Replacements in an antibody Fv against a bacterial HIT family protein

Target, a bacterial HIT family protein (residues unprefixed): MNDFYCEQVIPGKVKVEIIFETDEVMAFYHTDPFWEKHVVIISKAHIDSLSSYPNTAKLNFDFFEAIRLVTKMFEENYGGCRISSNIGSYQSSKHLHWYVHYGARLRAENGERIKM

Starting Fv (heavy chain H:, light chain L:, each numbered sequentially): VH: QVQLVQSGAEVKKPGASVKVSCKASGYTFTDYQAHWVRQAPGQGLEWMGTIFIKNGATNYAQKFQGRVSMTRDTSTSTVYMELSSLRYEDTAVYYCARYRFTIRRRRKGFSLTLDNYWGQGTLVTVSS VL: QSVLTQPASVSGSPGQSITISCTGTSSEVVSLGDVSWYQQHPGKAPKLMIYEVSNRPSGVSSRFSGSKSGNTASLTISGLQAEDEADYYCFSLVSPNLYVFGGGTKLTVL

Predicted complex (target, then binder):
């Protein structure tokens, strides 16, 4: 199973700057961002992607609370943001996530830095 | 400890321009808005506009469209407000204010907090 | 004239509670949003007392509270003290990327 978040981030093997956390979800700044400003919001439990999302009230509330706070912060500090989630073949790690992001794209989808 | 230090008082003639500076110290980041607000003698606060420091995008009150220009220099942590075609009624104290939201841990979870700081004000007097 | 209407003045005695209103001229002006309240003593820069309708910054007394109902935001000061005598301004987004201060309210403590 290819799950960087379960194997490295959640156990603390890779250090991240956490900005929101509950028993169900975690939000942190991406360590190698795809955009100038890039926050990742993940489930703490292993869930493959949004397409396999469980219907639980606690997870729903915690995800949307994280999304609400992070998107408000981006809007106030940068004027706006985009939110996305990769599903299936677009995922490099099989773990449910949301990206909240602003600014110029810094890396191609294959992970290579975009020449400036 | 964040400080916003504005340039000194200015006396200008009608028709001239003025450029007020506002230098931030204590922190080195670009993730905020700067607002410019003025107050004529004996009057209330009047919002002039805002600038997003990260990308330089601006929004101006309609009253000042065409006469105001807000800029920033990230290398010196300084924002500027320039007001042109000055009139007597532009006599006012001009304030810069920093607005930055952060998500912070509280005793029971996380919440948005606003870091709001104001400069000391710059008196601009327009007289002939 | 501001599109956010505040009473020109309010007064109260020490220990009383007072409320300062801020009303938009239409529901599109103050219908939803992040109303802030500022206190200003003579000769000083404004000080933020309330942001996002009801949140207090660190260091602001719990005697200050904010609320919003419909097209009206309110600042309430309980346990009025002499140092509360100042001008008070509401501040709100009134359309995309456009902010306005209310006309201001002079609070006198008798």
């Amino acid at each position: 199973m290819n799950d960087f978040y379960c194997e490295q981030v959640i156990p603390g093997k890779v250090k991240v700057e956490i900005i929101f956390e509950t028993d169900e979800v975690m939000a942190f700044y991406h360590t190698d961002p795809f955009w100038e400003k890039h926050v990742v919001i993940i489930s703490k439990a292993h869930i493959d992607s949004l397409s396999s999302y469980p219907n639980t009230a606690k997870l729903n509330f915690d995800f949307f609370e994280a999304i609400r706070l992070v998107t408000k912060m981006f809007e106030e500090n940068y004027g706006g943001c985009r939110i996305s989630s990769n599903i299936g073949s677009y995922q490099s790690s099989k773990h449910l996530h949301w990206y909240v992001h602003y600014g110029a794209r810094l890396r191609a989808e294959n992970g290579e830095r975009i020449k400036m | 400890q964040v400080q916003l230090v504005q340039s000194g008082a200015e006396v200008k003639k009608p028709g001239a321009s003025v450029k007020v500076s506002c230098k931030a110290s204590g922190y080195t980041f670009t993730d905020y808005q700067a607002h410019w607000v003025r107050q004529a003698p004996g009057q209330g606060l009047e919002w002039m506009g805002t600038i997003f420091i990260k990308n330089g995008a601006t929004n101006y009150a309609q009253k000042f469209q065409g006469r105001v220009s807000m800029t920033r220099d990230t290398s010196t942590s300084t924002v500027y407000m320039e007001l042109s075609s000055l009139r007597y009624e532009d006599t006012a104290v001009y304030y810069c204010a920093r607005y930055r939201f952060t998500i912070r841990r509280r005793r029971k979870g996380f919440s948005l907090t606003l870091d709001n700081y104001w400069g000391q004000g710059t008196l601009v007097t327009v007289s002939s | 004239q501001s599109v956010l209407t505040q009473p020109a003045s309010v007064s109260g005695s020490p220990g009383q509670s007072i409320t300062i209103s801020c009303t938009g001229t239409s529901s599109e002006v103050v219908s939803l949003g992040d109303v802030s309240w500022y206190q200003q003593h003579p000769g000083k820069a404004p000080k933020l007392m309330i942001y996002e309708v009801s949140n207090r910054p660190s260091g602001v007394s719990s005697r200050f509270s904010g609320s919003k109902s419909g097209n009206t935001a309110s600042l309430t000061i309980s346990g009025l003290q002499a140092e509360d005598e100042a001008d008070y301004y509401c501040f709100s987004l009134v359309s995309p990327n456009l902010y306005v201060f209310g006309g201001g309210t002079k609070l006198t403590v008798l």

All structures and changes in binding described here were predicted by computation, and none was checked by experiment.

Mutant 1. H:Q33L and H:L112Y were made together in the starting design, the first incumbent. H:Q33, in CDR-H1, had hydrogen-bonded to the backbone of E76, and H:L112, in CDR-H3, had lain against K72 and M73. The pair was predicted to be strongly deleterious and was discarded. No reliable placement of the Fv emerged, so new contacts could not be assigned. Leucine cannot make the glutamine's hydrogen bond, and tyrosine may have been too bulky against the target helix, but the two effects were not separated.

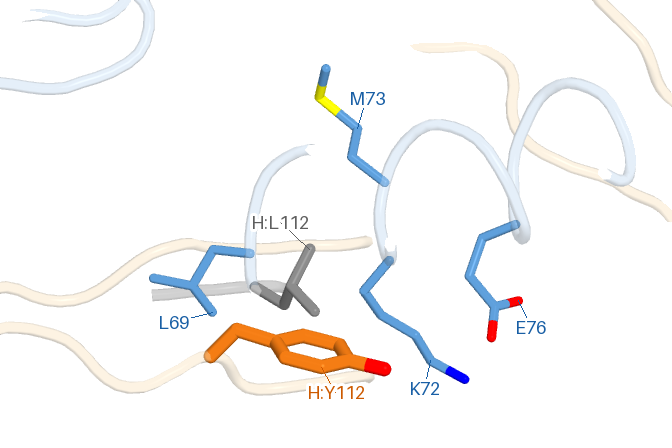
H:L112Y beside L69, K72, M73 and E76, with the old side chain gray, the new one orange and target residues blue. Only one of the repeated predictions is pictured each time, with dashes for its possible hydrogen bonds; a bond that most other predictions lack is treated as absent in the text.

Mutant 2. H:Y32A removed a CDR-H1 ring that had only grazed N77. The replacement was computed to be favorable, and the mutant became the incumbent. Alanine remained just as marginal to N77, while elsewhere L:E52 gained a salt bridge with K72. The local contacts did not explain the gain; the smaller residue may have let the loops settle differently.

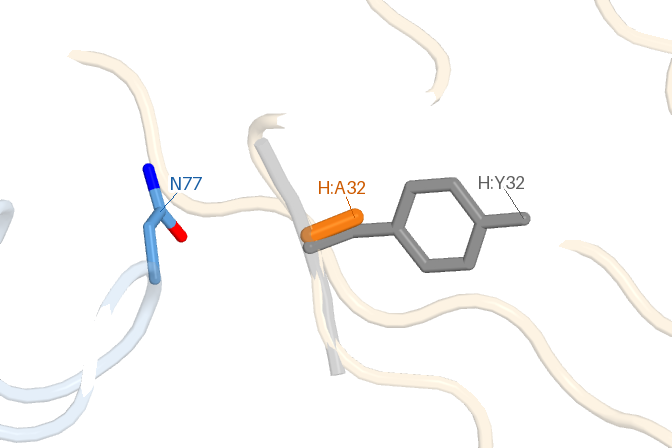
H:Y32A near N77.

Mutant 3. H:F101Y added a hydroxyl to a CDR-H3 residue that rested on E76 and hydrogen-bonded to N77 through its own backbone. Predicted to be neutral, the replacement was not kept. Tyrosine preserved both interactions and also reached M73. Apparently either ring could serve here.

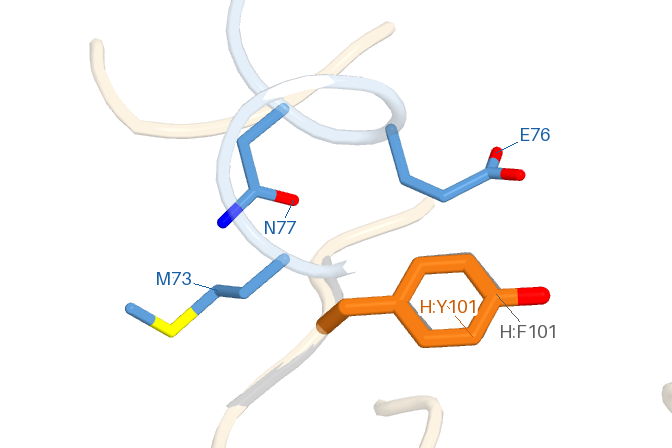
H:F101Y with M73, E76 and N77.

Mutant 4. H:Q33T was combined with H:F110Y. The glutamine had bonded to the E76 backbone, and the phenylalanine, in CDR-H3, had covered the strand residues I19, F20 and E21. This combination was computed to be favorable and became the incumbent. H:T33 traded the hydrogen bond for packing against N77, H:Y110 kept the same strand partners, and the L:E52 bridge to K72 disappeared. Neither lost interaction therefore seemed essential. A compact threonine or a more polar ring beside E21 could have helped, but neither could be credited alone.

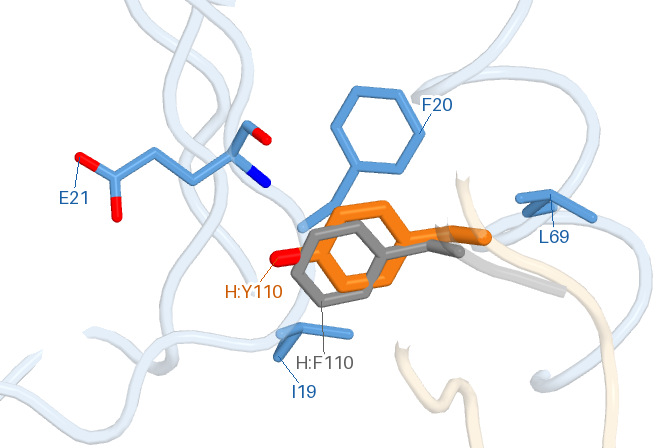
H:F110Y with I19, F20, E21 and L69.

Mutant 5. H:F101Y returned, now with H:L112T. H:F101 had contacted E76 and N77, and H:L112 had packed against K72 and M73. The prediction was strongly deleterious, and the incumbent stood. H:Y101 kept the old contacts and added K72 and M73, whereas H:T112 left those two and only brushed L69. H:Y110 lost I19 and E21, and H:K54 approached the like-charged K37, although H:R105 gained contact with I18 and a salt bridge with E21. Since H:F101Y alone had been neutral in an earlier background, suspicion fell on the threonine, probably too short and polar to cover the methionine and the aliphatic stem of the lysine.

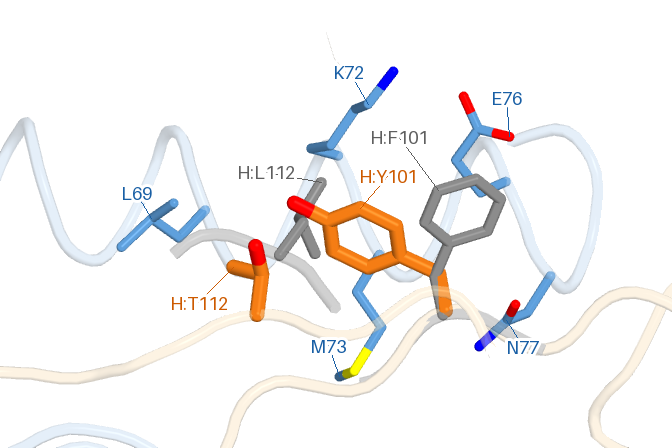
H:F101Y and H:L112T with L69, K72, M73, E76 and N77.

Mutant 6. H:Y110R put a flexible cation in place of the ring lying over I19, F20 and E21. It was computed to be strongly unfavorable and was dropped. Arginine touched F20 and T22, lost I19 and E21, and formed no salt bridge despite the nearby glutamate. H:I103 picked up F20, and H:K54 again neared K37. This stretch of strand seemed to reward a broad aromatic face more than a complementary charge.

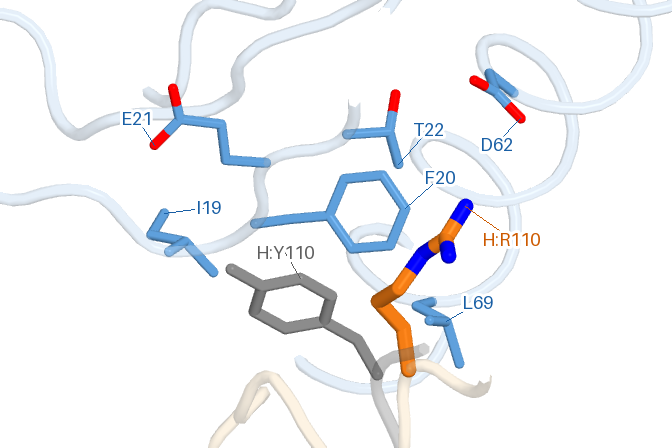
H:Y110R with I19, F20, E21, T22, D62 and L69.

Mutant 7. H:K54L in CDR-H2 was paired with H:T102V in CDR-H3. The lysine had packed against E36 and Y78, while the threonine had scarcely reached M73. Together they were predicted to be beneficial, and both passed into a new incumbent. H:L54 settled among K37, Y78 and Y102, H:V102 stayed peripheral, and the H:D31 backbone gained a hydrogen bond to N77. Leucine plausibly suited the two tyrosine rings while removing a positive charge near K37, though a contribution from the valine could not be excluded.

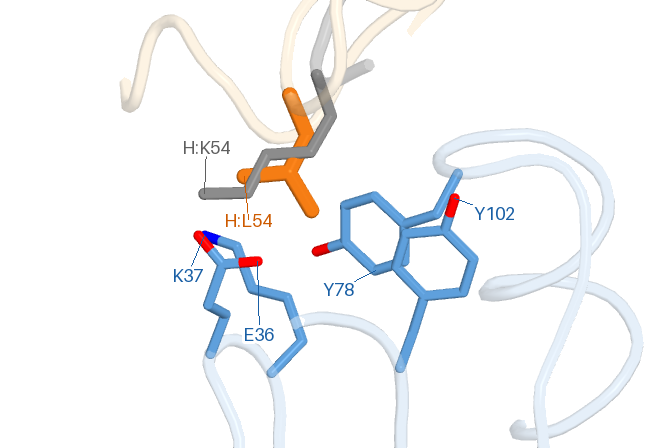
H:K54L with E36, K37, Y78 and Y102.

Mutant 8. L:D34A removed a CDR-L1 carboxylate that sat near the similarly charged E76. The computed effect was neutral, so aspartate stayed. Alanine made no persistent contact with the target. Any repulsion relieved was presumably small, or offset by a lost attraction to K72, the aspartate's salt-bridge partner in the starting design.

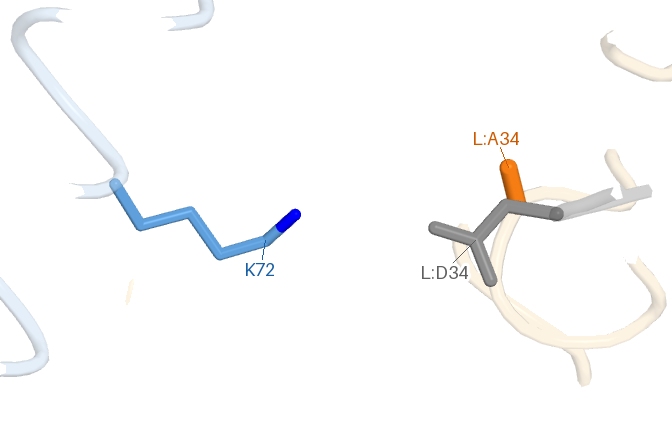
L:D34A near K72.

Mutant 9. H:S111P replaced a CDR-H3 serine that had made only glancing contact with L69. Proline was computed to be unfavorable and was not retained. It did pack against L69, and L:E52 regained its bridge to K72, but the adjacent H:Y110 lost a hydrogen bond that it made to the E21 backbone in the incumbent. The constrained proline backbone may have shifted its neighbor, at a cost greater than the new packing repaid.

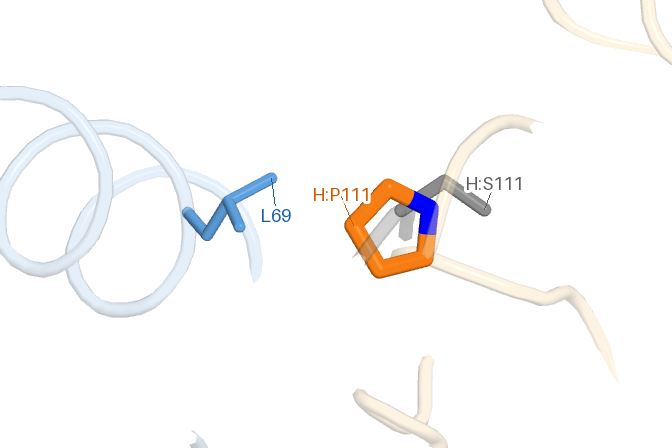
H:S111P beside L69.

Mutant 10. H:N55R and H:Y110D introduced two charges. H:N55, in CDR-H2, had hydrogen-bonded to Y102; H:Y110 had packed on F20 and E21 and bonded to the backbone of the latter. This mutant was predicted to be deleterious, leaving the incumbent unchanged. H:R55 lay against Y102 and formed a salt bridge with E36, and H:R105 formed one with E21. H:D110 kept F20 and the backbone bond but no longer packed on E21, and H:D31 lost its bond to N77. As in mutant 6, removal of the ring was a likely cost, although H:R55 may have shared the responsibility.

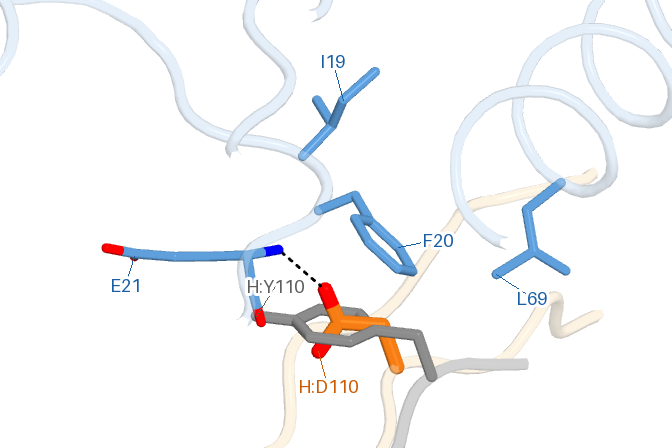
H:Y110D with I19, F20, E21 and L69.

Mutant 11. H:N55I was joined by H:R100Q in CDR-H3. The asparagine had hydrogen-bonded to Y102, and the arginine had barely reached N77. The pair was predicted to be neutral, and neither was carried forward. Isoleucine packed against Y102, glutamine remained marginal, H:L54 added contact with E36, and L:D34 was no longer close to E76. Nonpolar contact with Y102 may have compensated for the hydrogen bond, unless the two replacements simply offset each other.

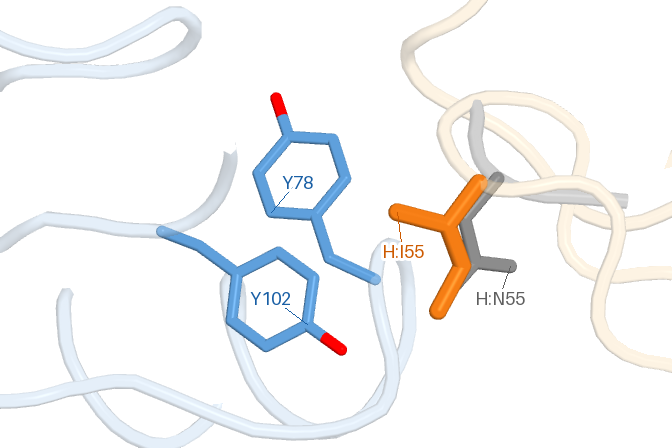
H:N55I with Y78 and Y102.

Mutant 12. H:I103E was made with L:D34R. H:I103, in CDR-H3, had nestled among I19, L69, V70 and M73, and L:D34 had been near E76. The outcome was computed to be strongly unfavorable, and both were rejected. H:E103 kept only I19 and approached the acidic E17. L:R34 formed a salt bridge with E76 but lay near the positive K72. H:Y110 lost its backbone bond to E21, while H:L112 gained L69 and L:E52 bridged to K72. A carboxylate is costly to bury in a hydrophobic patch, which made H:I103E the likelier cause, though it was not tested alone.

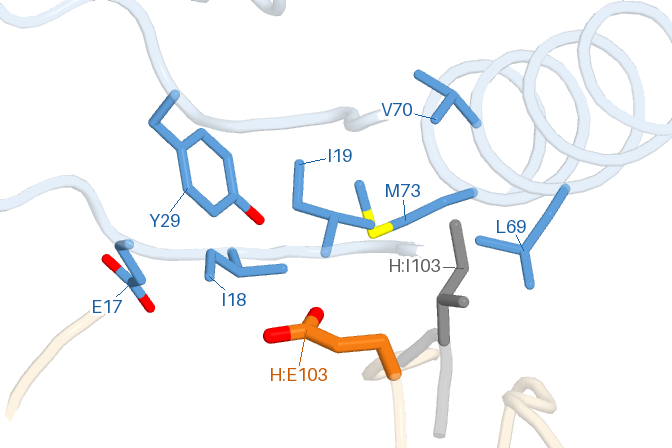
H:I103E with E17, I18, I19, Y29, L69, V70 and M73.

Mutant 13. L:E52Y exchanged a CDR-L2 glutamate near the like-charged E76 for an aromatic residue. The replacement was predicted to be neutral and was set aside. Tyrosine packed against K72 and E76 and hydrogen-bonded to the latter. These added contacts brought no evident gain, perhaps because they only made up for the glutamate's occasional bridge to K72.

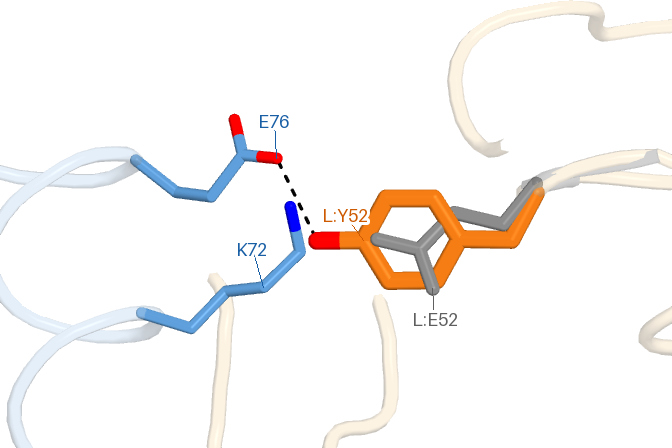
L:E52Y with K72 and E76.

Mutant 14. L:D34T substituted a small, uncharged polar residue for the aspartate near E76. Computation again gave a neutral result, and the incumbent was kept. Threonine had no lasting target contact, and L:E52 paired with K72. Like alanine before it, threonine suggested that this aspartate contributed little on balance.

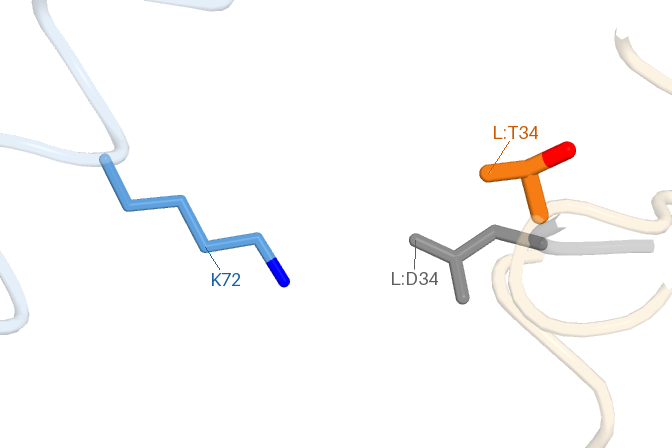
L:D34T near K72.

The best design was mutant 7, carrying H:Y32A, H:Q33T, H:K54L, H:T102V and H:F110Y. Its predicted binding was far more favorable than that of the starting Fv, and its interface was modelled with confidence.

Final sequence: VH: QVQLVQSGAEVKKPGASVKVSCKASGYTFTDATAHWVRQAPGQGLEWMGTIFILNGATNYAQKFQGRVSMTRDTSTSTVYMELSSLRYEDTAVYYCARYRFVIRRRRKGYSLTLDNYWGQGTLVTVSS VL: QSVLTQPASVSGSPGQSITISCTGTSSEVVSLGDVSWYQQHPGKAPKLMIYEVSNRPSGVSSRFSGSKSGNTASLTISGLQAEDEADYYCFSLVSPNLYVFGGGTKLTVL

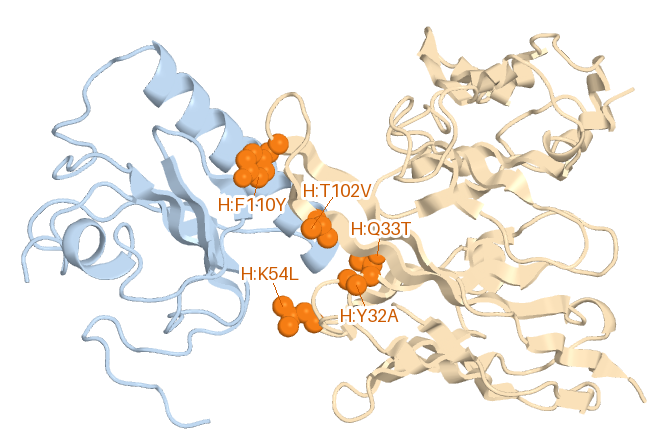
The final complex, with the target pale blue, the Fv pale orange and side chains differing from the start shown as orange spheres.

For this target, the predictions favored an interface carried by the heavy chain. CDR-H3 supplied aliphatic side chains for the nonpolar surface: H:I103 for I19, L69, V70 and M73, and H:L112 for K72 and M73. An aromatic residue was preferred at H:110, over F20 and E21, and either phenylalanine or tyrosine served at H:101, against E76. Around N77 and Y78, the favored design used small residues at H:32 and H:33, the ring of H:F52, and leucine at H:54, which also reached K37 and Y102. H:D31 anchored this region through a salt bridge to K37 and hydrogen bonds to N77 and Y78, although neither it nor H:F52 was varied.

The predictions disfavored arginine at H:110 and proline at H:111, along with paired replacements that put an acid at H:103 or H:110, or threonine or tyrosine at H:112. Removing the acid at L:34 or L:52 made little predicted difference, and new salt bridges did not rescue mutants that had given up nonpolar packing.